Mutations in a nanobody directed at glycine cleavage system H protein

The most distinctive residue of the site is a conserved lysine, which carries the lipoyl cofactor in this protein family. The target was glycine cleavage system H protein from Methylorubrum extorquens, and the binder was a nanobody. However plausible, all structures and binding effects reported here were computed, not measured.

Target sequence: MLRFTDEHEWLRLDGDVATVGITAHAAEQLGDLVFVELPKVGAKLTKGEAAAVVESVKAASDVYAPLSGEVTEVNEAAVADPASVGTDPQGGGWLYRLKLDDPSAMDELMDEAAYAAFAK

Starting nanobody: QVQLVESGGGMVQPGGSLRLSCAASGFTFGGRSMHWVRRAPGKGPEWVSTILATGGRTYYADSVKGRFTISRDNAKNTLYLQMNSLKPEDTALYYCAKDRSFVFFSVEPFDYWGQGTQVTVSS

Predicted structure:
């Protein structure tokens, strides 16, 4: 199940674990990433809390936890090669995985059609 | 309801200094990165500076690096921009922002973020 936020994050849910990244639209607008910092595995995040950092040649920002949960995995390849996030932002450019406190909260997020209309 | 109110702008000679303030309400200020963005006459928005929620790290556009300092006071829900060694090229309407959309999208509607505060640098 794929869902999107108004902060331009995507989530893909498998069981109770969501993979999180920035959308292709956000990656295009950011340009080439030069730095990525990820949360620590085991970190407990509340929805809206700062979780990761992305920096491009144009700008830097926090990436917020889209839902509450515990970080189970981080993409070390994104830290080692930040440009890879922009190359395949919704595939190999994922950032971290989050075991959701409440997987049904995914239903509150935008589906692909709603996000496409939002991001226009 | 999110509100961001900028102040502290004005007219100053080249080489002068100004300190901008941004009063924030309607969200958990200390949990968000905050940004300054400016719009010069006839131009689109230009990112100026970011301060992260975690760790207090700061980032600057090359055009302002060494001259501008971003800071925050989480107890007062206030974001600041200290602008030193001002140049005519710094003349712009300055806005604070809490959203990455402002940083990512050059044409996002500014009326969500208030009216800004005008900085005019002229001799």

The lysine is target Lys58. Every mutation was made in the nanobody's binding loops, CDR1, CDR2 and CDR3. Each design was built from and compared with the baseline, meaning the best design up to that point.

Design 1. A53K in CDR2 was paired with R100H in CDR3. Ala53 had made a backbone hydrogen bond to target Asp62, while Arg100 had rested on target Glu7, hydrogen-bonded to its backbone and formed a salt bridge with Glu9. The variant showed poorer predicted binding and was set aside. It could not be placed reliably on the target. Crowding by lysine or loss of the salt bridge may have contributed.

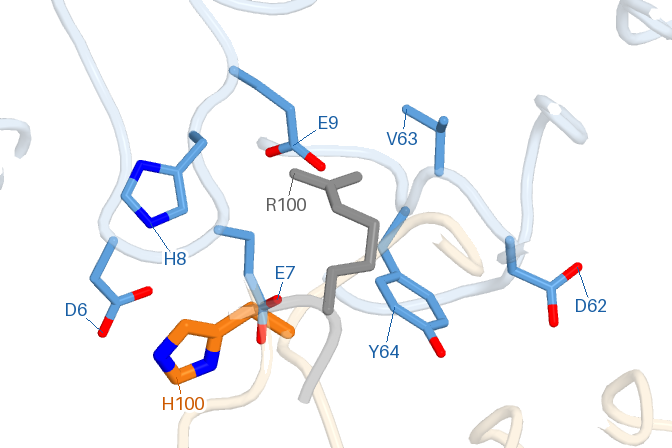
R100H overlaid on the baseline pose near target Glu7 and Glu9, with the old side chain gray, the new one orange and target residues blue. Each close-up shows one of several predicted models, with close polar atoms joined by dashes; some don't hold up in repeat predictions, and the text doesn't count them.

Design 2. R57L in CDR2 accompanied K98F and R100Y in CDR3. Arg57 had lain against target Phe35 and paired with Glu37, Lys98 had no persistent contact, and Arg100 had engaged target Glu7 and Glu9. With these mutations in the binder, predicted affinity fell, and the baseline stood. No dependable binding geometry emerged. Removing three positive charges plausibly suited this acidic surface poorly.

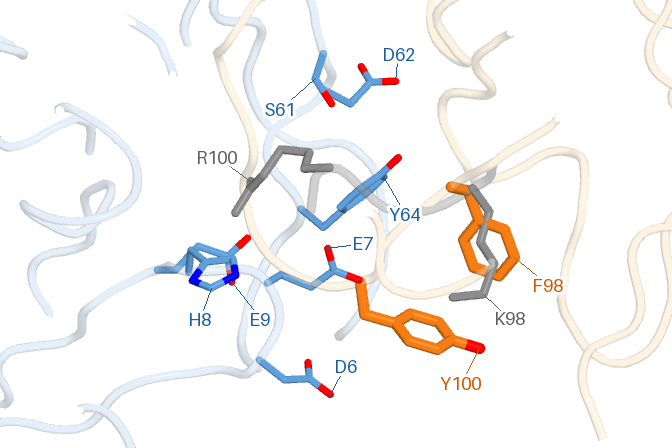
R100Y and K98F overlaid on the baseline pose, with target Glu7, Glu9 and Tyr64.

Design 3. S33H in CDR1 was combined with K98D and F104Y. Ser33 had hydrogen-bonded to target Asp62 and Tyr64, Lys98 had no stable partner, and Phe104 had leaned on the target's helical residues Ala26, Gln29 and Leu30. This binder was expected to bind less avidly than the baseline and was dropped. Its placement was uncertain. Histidine may have been too large for position 33, although the other mutations could equally have been responsible.

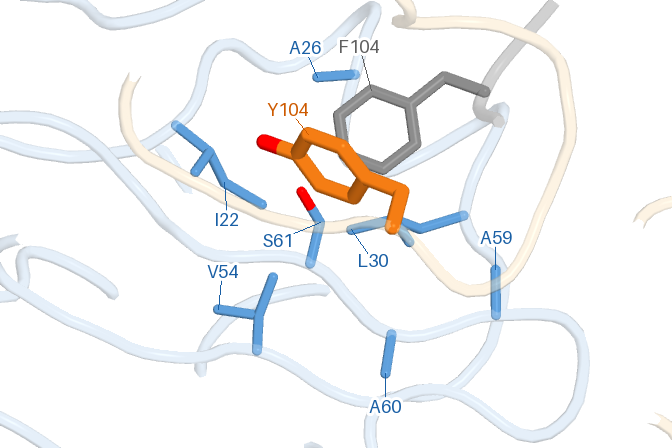
F104Y superimposed on the baseline pose beside target Ala26, Leu30 and Ala59.

Design 4. L52F and Y59G both altered CDR2, where Leu52 had packed against target Val53 and Asp62, and Tyr59 against target Glu55 and Ala60. In the model, binding moved downward, so neither was kept. The new contacts could not be established. Glycine probably gave up the packing surface of the tyrosine ring, and phenylalanine may have fitted the leucine's space poorly.

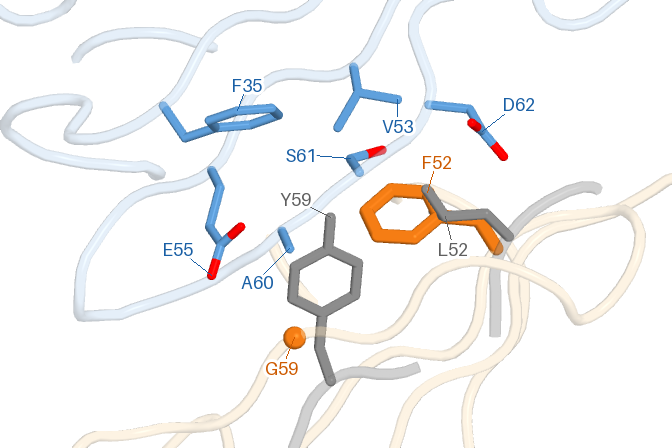
L52F and Y59G with target Val53, Glu55, Ala60 and Asp62.

Design 5. R100G and S101P changed neighbors in CDR3. Arg100 had engaged target Glu7 and Glu9, whereas Ser101 had only grazed target His8. The predicted binding verdict was about neutral, and the baseline was retained. Gly100 made no lasting contact, but Pro101 settled against target His8. Binder Phe102 also gained packing with target His25 and Gln29, and binder Val103 with target Ala60. These gains may have offset the loss of arginine.

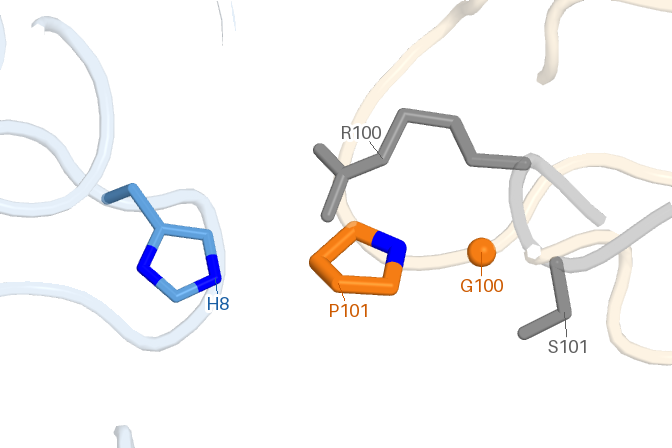
R100G and S101P beside target His8, with the baseline laid onto the new pose.

Design 6. L52V and Y59E replaced the leucine lying on target Val53 and Asp62 and the tyrosine lying on target Glu55 and Ala60. The variant showed weaker computed binding and was discarded. No trustworthy complex was obtained. Glutamate would have brought a negative charge near target Glu55, and the shorter valine may have loosened the packing.

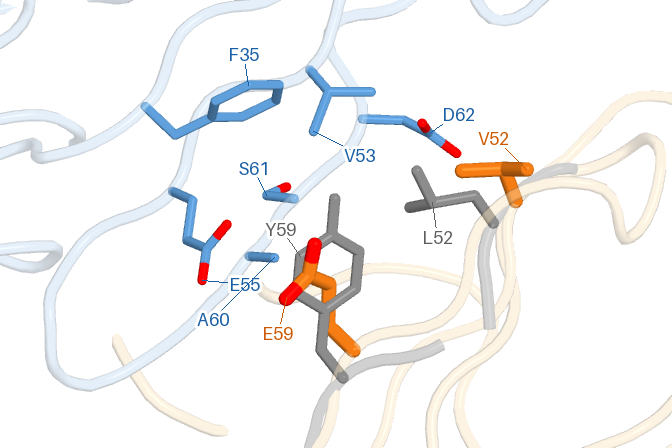
Y59E and L52V with target Val53, Glu55 and Ala60.

Design 7. R32L in CDR1 was joined by F105Q in CDR3. Arg32 had formed a salt bridge with target Glu7 and touched Tyr64, while Phe105 had no consistent contact in this baseline. When both were introduced, modelled affinity dropped, and neither was carried forward. The binding mode was unresolved, so the lost salt bridge and the lost aromatic ring both remained possible causes.

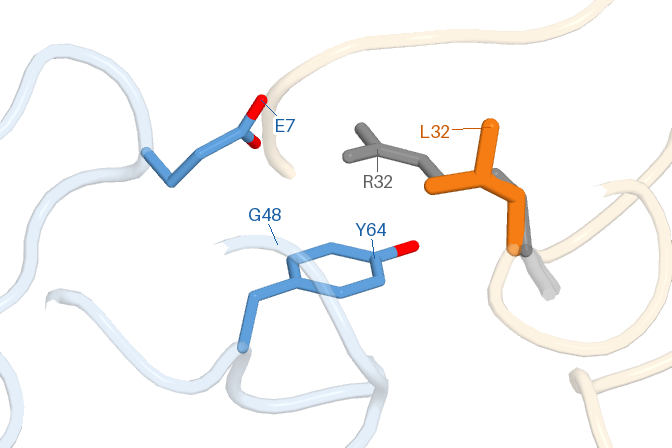
R32L with target Glu7, Gly48 and Tyr64.

Design 8. S33Y and F104H replaced the serine bonded to target Asp62 and Tyr64 and the phenylalanine resting on target Ala26, Gln29 and Leu30. The binder was predicted to bind less avidly than the baseline, which stayed in place. Its orientation could not be assigned with confidence. As in design 3, a bulky residue at 33 came with a more polar ring at 104, and either could have been unfavorable.

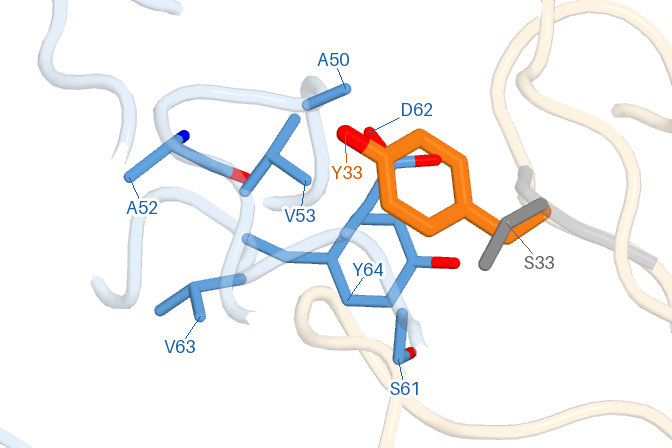
S33Y overlaid on the baseline pose among target Val53, Asp62 and Tyr64.

Design 9. R32K in CDR1 was paired with T54S in CDR2. Arg32 had contacted target Glu7 and Tyr64, and Thr54 had no regular partner. Modelled binding moved neither clearly up nor down, leaving the baseline unchanged. Lys32 only brushed those target residues, Ser54 remained unengaged, and binder Ser33 lost its backbone hydrogen bond to target Tyr64. The salt bridge from position 32 therefore seemed to contribute little.

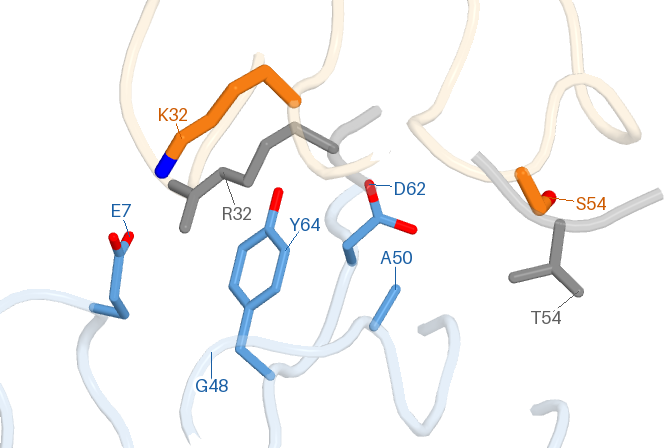
R32K and T54S with target Glu7, Asp62 and Tyr64.

Design 10. S33A in CDR1 was combined with G56R in CDR2. Ser33 had hydrogen-bonded to target Asp62 and Tyr64, while Gly56 had made no sustained contact. The predicted verdict was favorable, and this design became the baseline. Ala33 kept only a light touch on the serine's former partners, but Arg56 formed a salt bridge with target Glu37, and binder Phe102 gained packing with target Gln29. The added charge pair may have outweighed the lost hydrogen bonds, although neither mutation was tested alone.

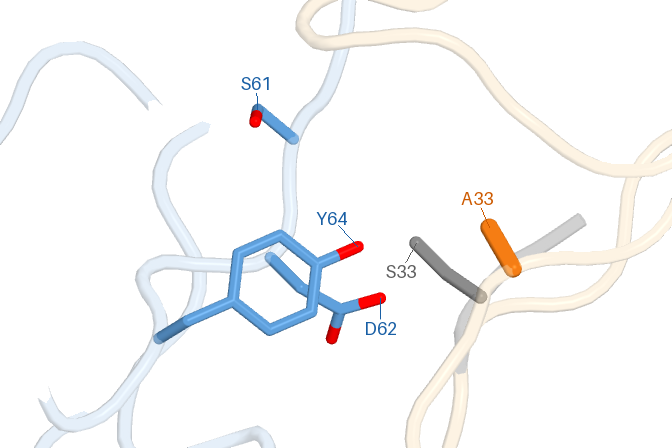
S33A with target Ser61, Asp62 and Tyr64.

Design 11. G31Y and R32Y in CDR1 accompanied F102I in CDR3. Gly31 had skimmed target Gly48 and Tyr64, Arg32 had paired with target Glu7, and Phe102 had packed against target His8, Ala26, Gln29 and Leu30. The variant showed better predicted binding, and all three mutations were adopted. Tyr31 lay against target Gly48 and Glu49 and made a backbone hydrogen bond to Tyr64. Tyr32 had no stable contact, while Ile102 kept the phenylalanine's partners. Elsewhere, binder Leu52 reached target Ala60, binder Arg100 met target Tyr64, and binder Ser101 hydrogen-bonded to target Glu7. The gain may thus have reflected a closer fit across all three loops.

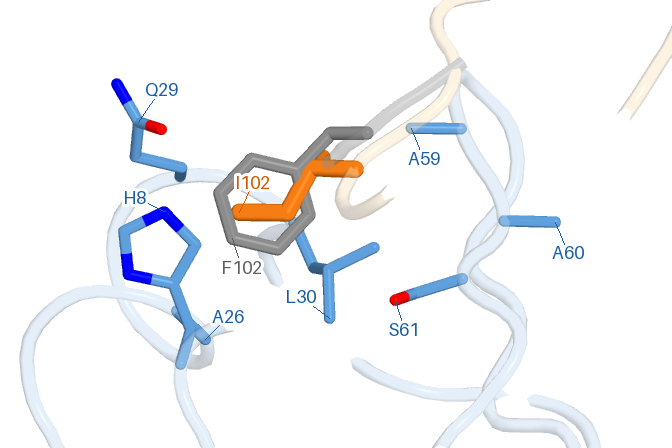
F102I with target His8, Ala26, Gln29 and Leu30.

Design 12. Y59W and R100S were introduced together. Tyr59 had hydrogen-bonded to target Glu55 and packed against it and Ala60, while Arg100 had lain along target Glu7 and Tyr64, its salt bridge now directed at Glu7. With this pair in the binder, predicted affinity fell sharply, and the baseline stood. No reliable pose was found. Tryptophan lacks the tyrosine hydroxyl, and serine lacks arginine's reach and charge, so interactions with both target glutamates may have been lost.

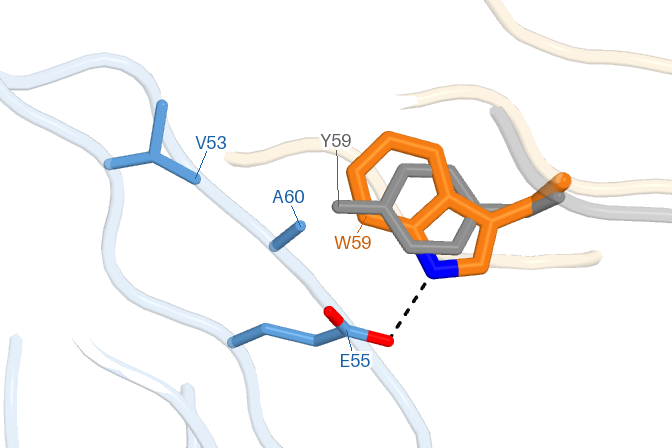
Y59W with target Val53, Glu55 and Ala60.

Design 13. Y31R and Y59M replaced two tyrosines. Tyr31 had contacted target Gly48, Glu49 and Tyr64, and Tyr59 had engaged target Glu55 and Ala60. This binder was expected to bind far less avidly than the baseline and was not kept. Its contacts could not be determined. Every design that replaced Tyr59 fared worse, suggesting that its ring and hydroxyl mattered, though a second mutation was always present.

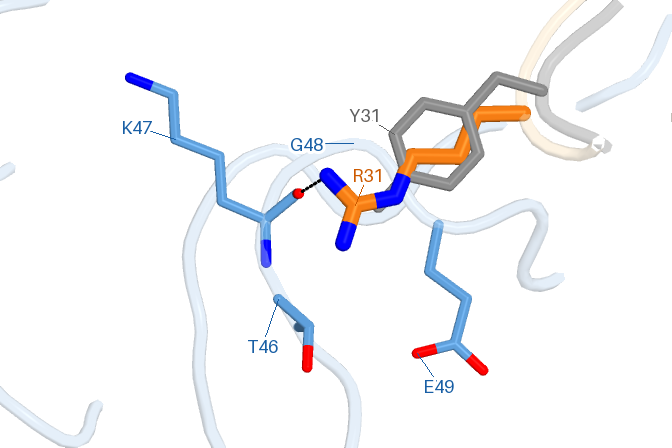
Y31R with target Lys47, Gly48 and Glu49.

Design 14. G30S and Y31E altered adjacent CDR1 positions. Gly30 had no regular partner, while Tyr31 had covered target Gly48 and Glu49 and made a backbone hydrogen bond to Tyr64. According to the model, binding moved upward, and both mutations entered the baseline. Ser30 remained unengaged, and Glu31 kept the Gly48 packing and the backbone bond but lost Glu49. These contacts did not explain the gain, although attraction to nearby target Lys47 was conceivable.

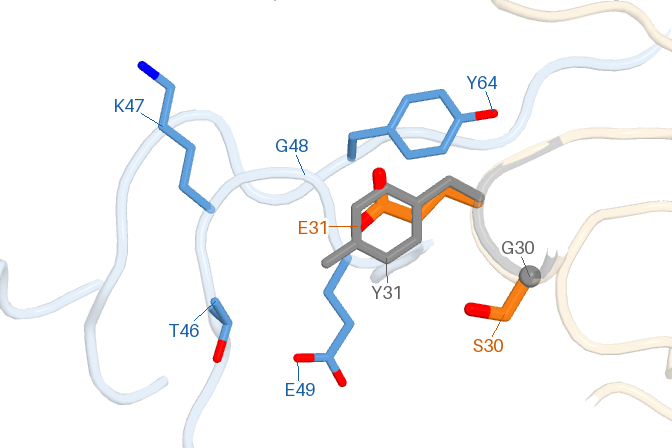
Y31E and G30S with target Lys47, Gly48, Glu49 and Tyr64.

Design 15. R100F and F105S both lay in CDR3. Arg100 had engaged target Glu7 and Tyr64. Phe105 by this stage had packed along target Val57, Lys58, Ala59 and Ala60, sharing a backbone-to-backbone hydrogen bond with Lys58. The computed verdict was strongly unfavorable, and the design was set aside. It had no well-defined position on the target. Phenylalanine could not supply the salt bridge, and serine was probably too small to cover the lysine's loop.

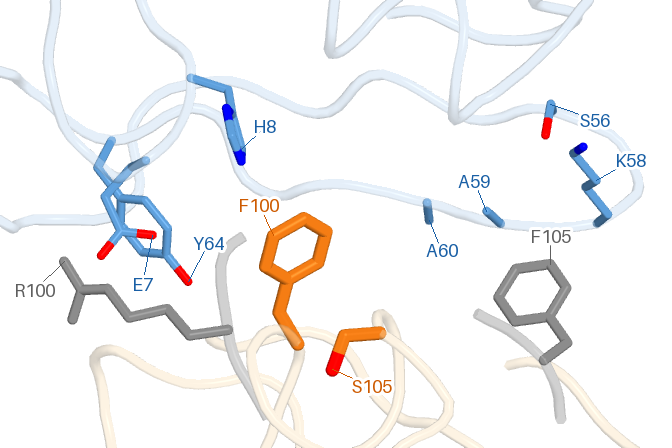
F105S and R100F overlaid on the baseline pose, with target Glu7, Lys58, Ala59 and Tyr64.

Design 16. R100S and F105R again replaced the arginine paired with target Glu7 and the phenylalanine lying along target Val57 to Ala60. The variant showed much poorer predicted binding and was discarded. No credible arrangement of the complex emerged. Net charge was preserved, which suggested that the location of the charge, the aromatic packing or both mattered more than the total.

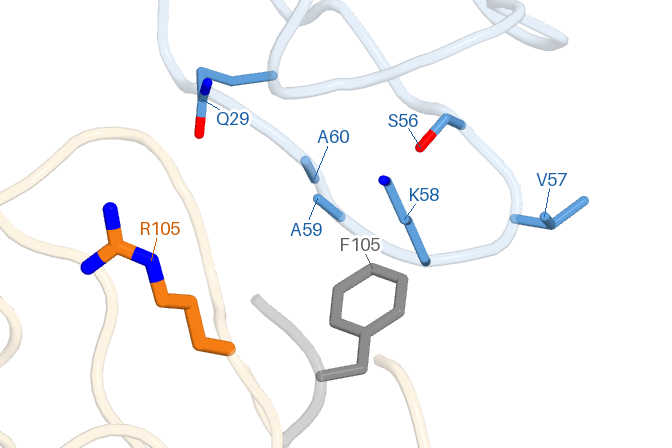
F105R superimposed on the baseline pose near target Val57, Lys58 and Ala59.

Design 17. Y32F was combined with R100N and F105L. Tyr32 had only brushed target Tyr64, Arg100 had engaged target Glu7 and Tyr64, and Phe105 had covered target Val57 to Ala60. When these mutations were introduced, modelled affinity fell steeply, and the baseline was retained. Phe32 still grazed Tyr64, while Asn100 lost the salt bridge and scarcely reached either former partner. Leu105 kept the backbone bond to target Lys58 but packed only against Lys58 and Ala59, and binder Leu52 lost target Ala60. The backbone bond apparently could not make up for thinner packing and a missing charge pair.

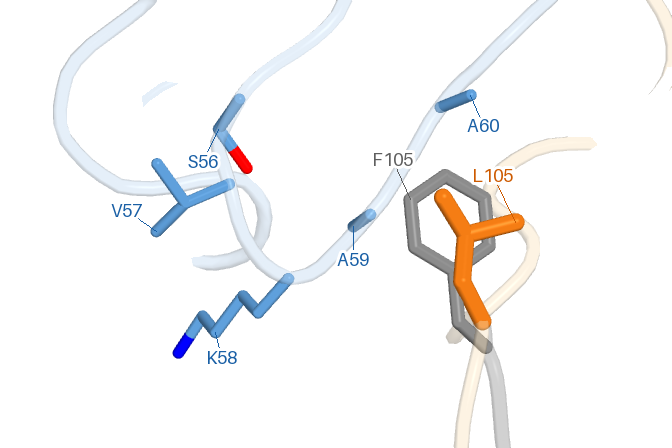
F105L with target Val57, Lys58, Ala59 and Ala60.

Design 14 was the best overall, carrying G30S, G31E, R32Y, S33A, G56R and F102I relative to the start. It was predicted to bind far better than the starting nanobody, and its interface was modelled with moderate confidence.

Final nanobody: QVQLVESGGGMVQPGGSLRLSCAASGFTFSEYAMHWVRRAPGKGPEWVSTILATGRRTYYADSVKGRFTISRDNAKNTLYLQMNSLKPEDTALYYCAKDRSIVFFSVEPFDYWGQGTQVTVSS

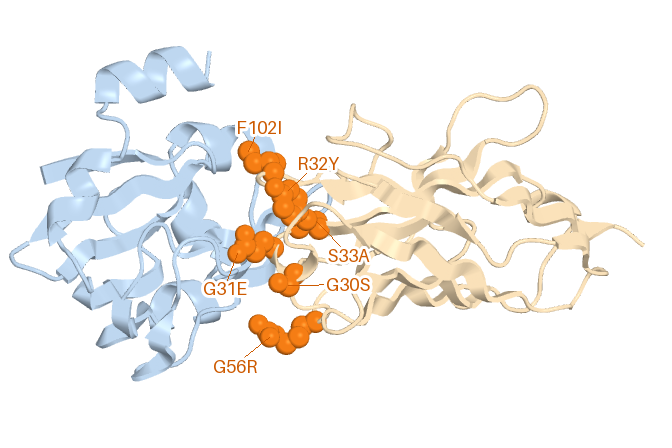
The whole final complex, with the target pale blue, the binder pale orange and side chains that differ from the start as orange spheres.

The predictions favored a binder that met the target's acidic residues with arginines and laid CDR3 along the loop bearing Lys58. Binder Arg56, Arg57 and Arg100 paired with target Glu37, Glu55 and Glu7, respectively. In CDR3, aromatic Phe105 covered target Val57 to Ala60, Phe104 rested on target Ala59, and hydrophobic Ile102 met target Ala26, Gln29 and Leu30. The backbones of binder Val103 and Phe105 bonded to those of target Ala60 and Lys58, while binder Ser101 bonded to target Glu7 and Ser61. In CDR2, the favored residues were aliphatic Leu52 against target Val53, small Ala53 at target Asp62, and Tyr59 hydrogen-bonded to target Glu55. CDR1 was more permissive, with glutamate at 31 and alanine at 33 in the best design and no need for a charge at 32.

The predictions disfavored designs that put a bulky ring at binder position 33, replaced Leu52, Tyr59 or Phe105, or removed Arg100 without compensating contacts. Because mutations always came in groups, these preferences remained inferences about each position.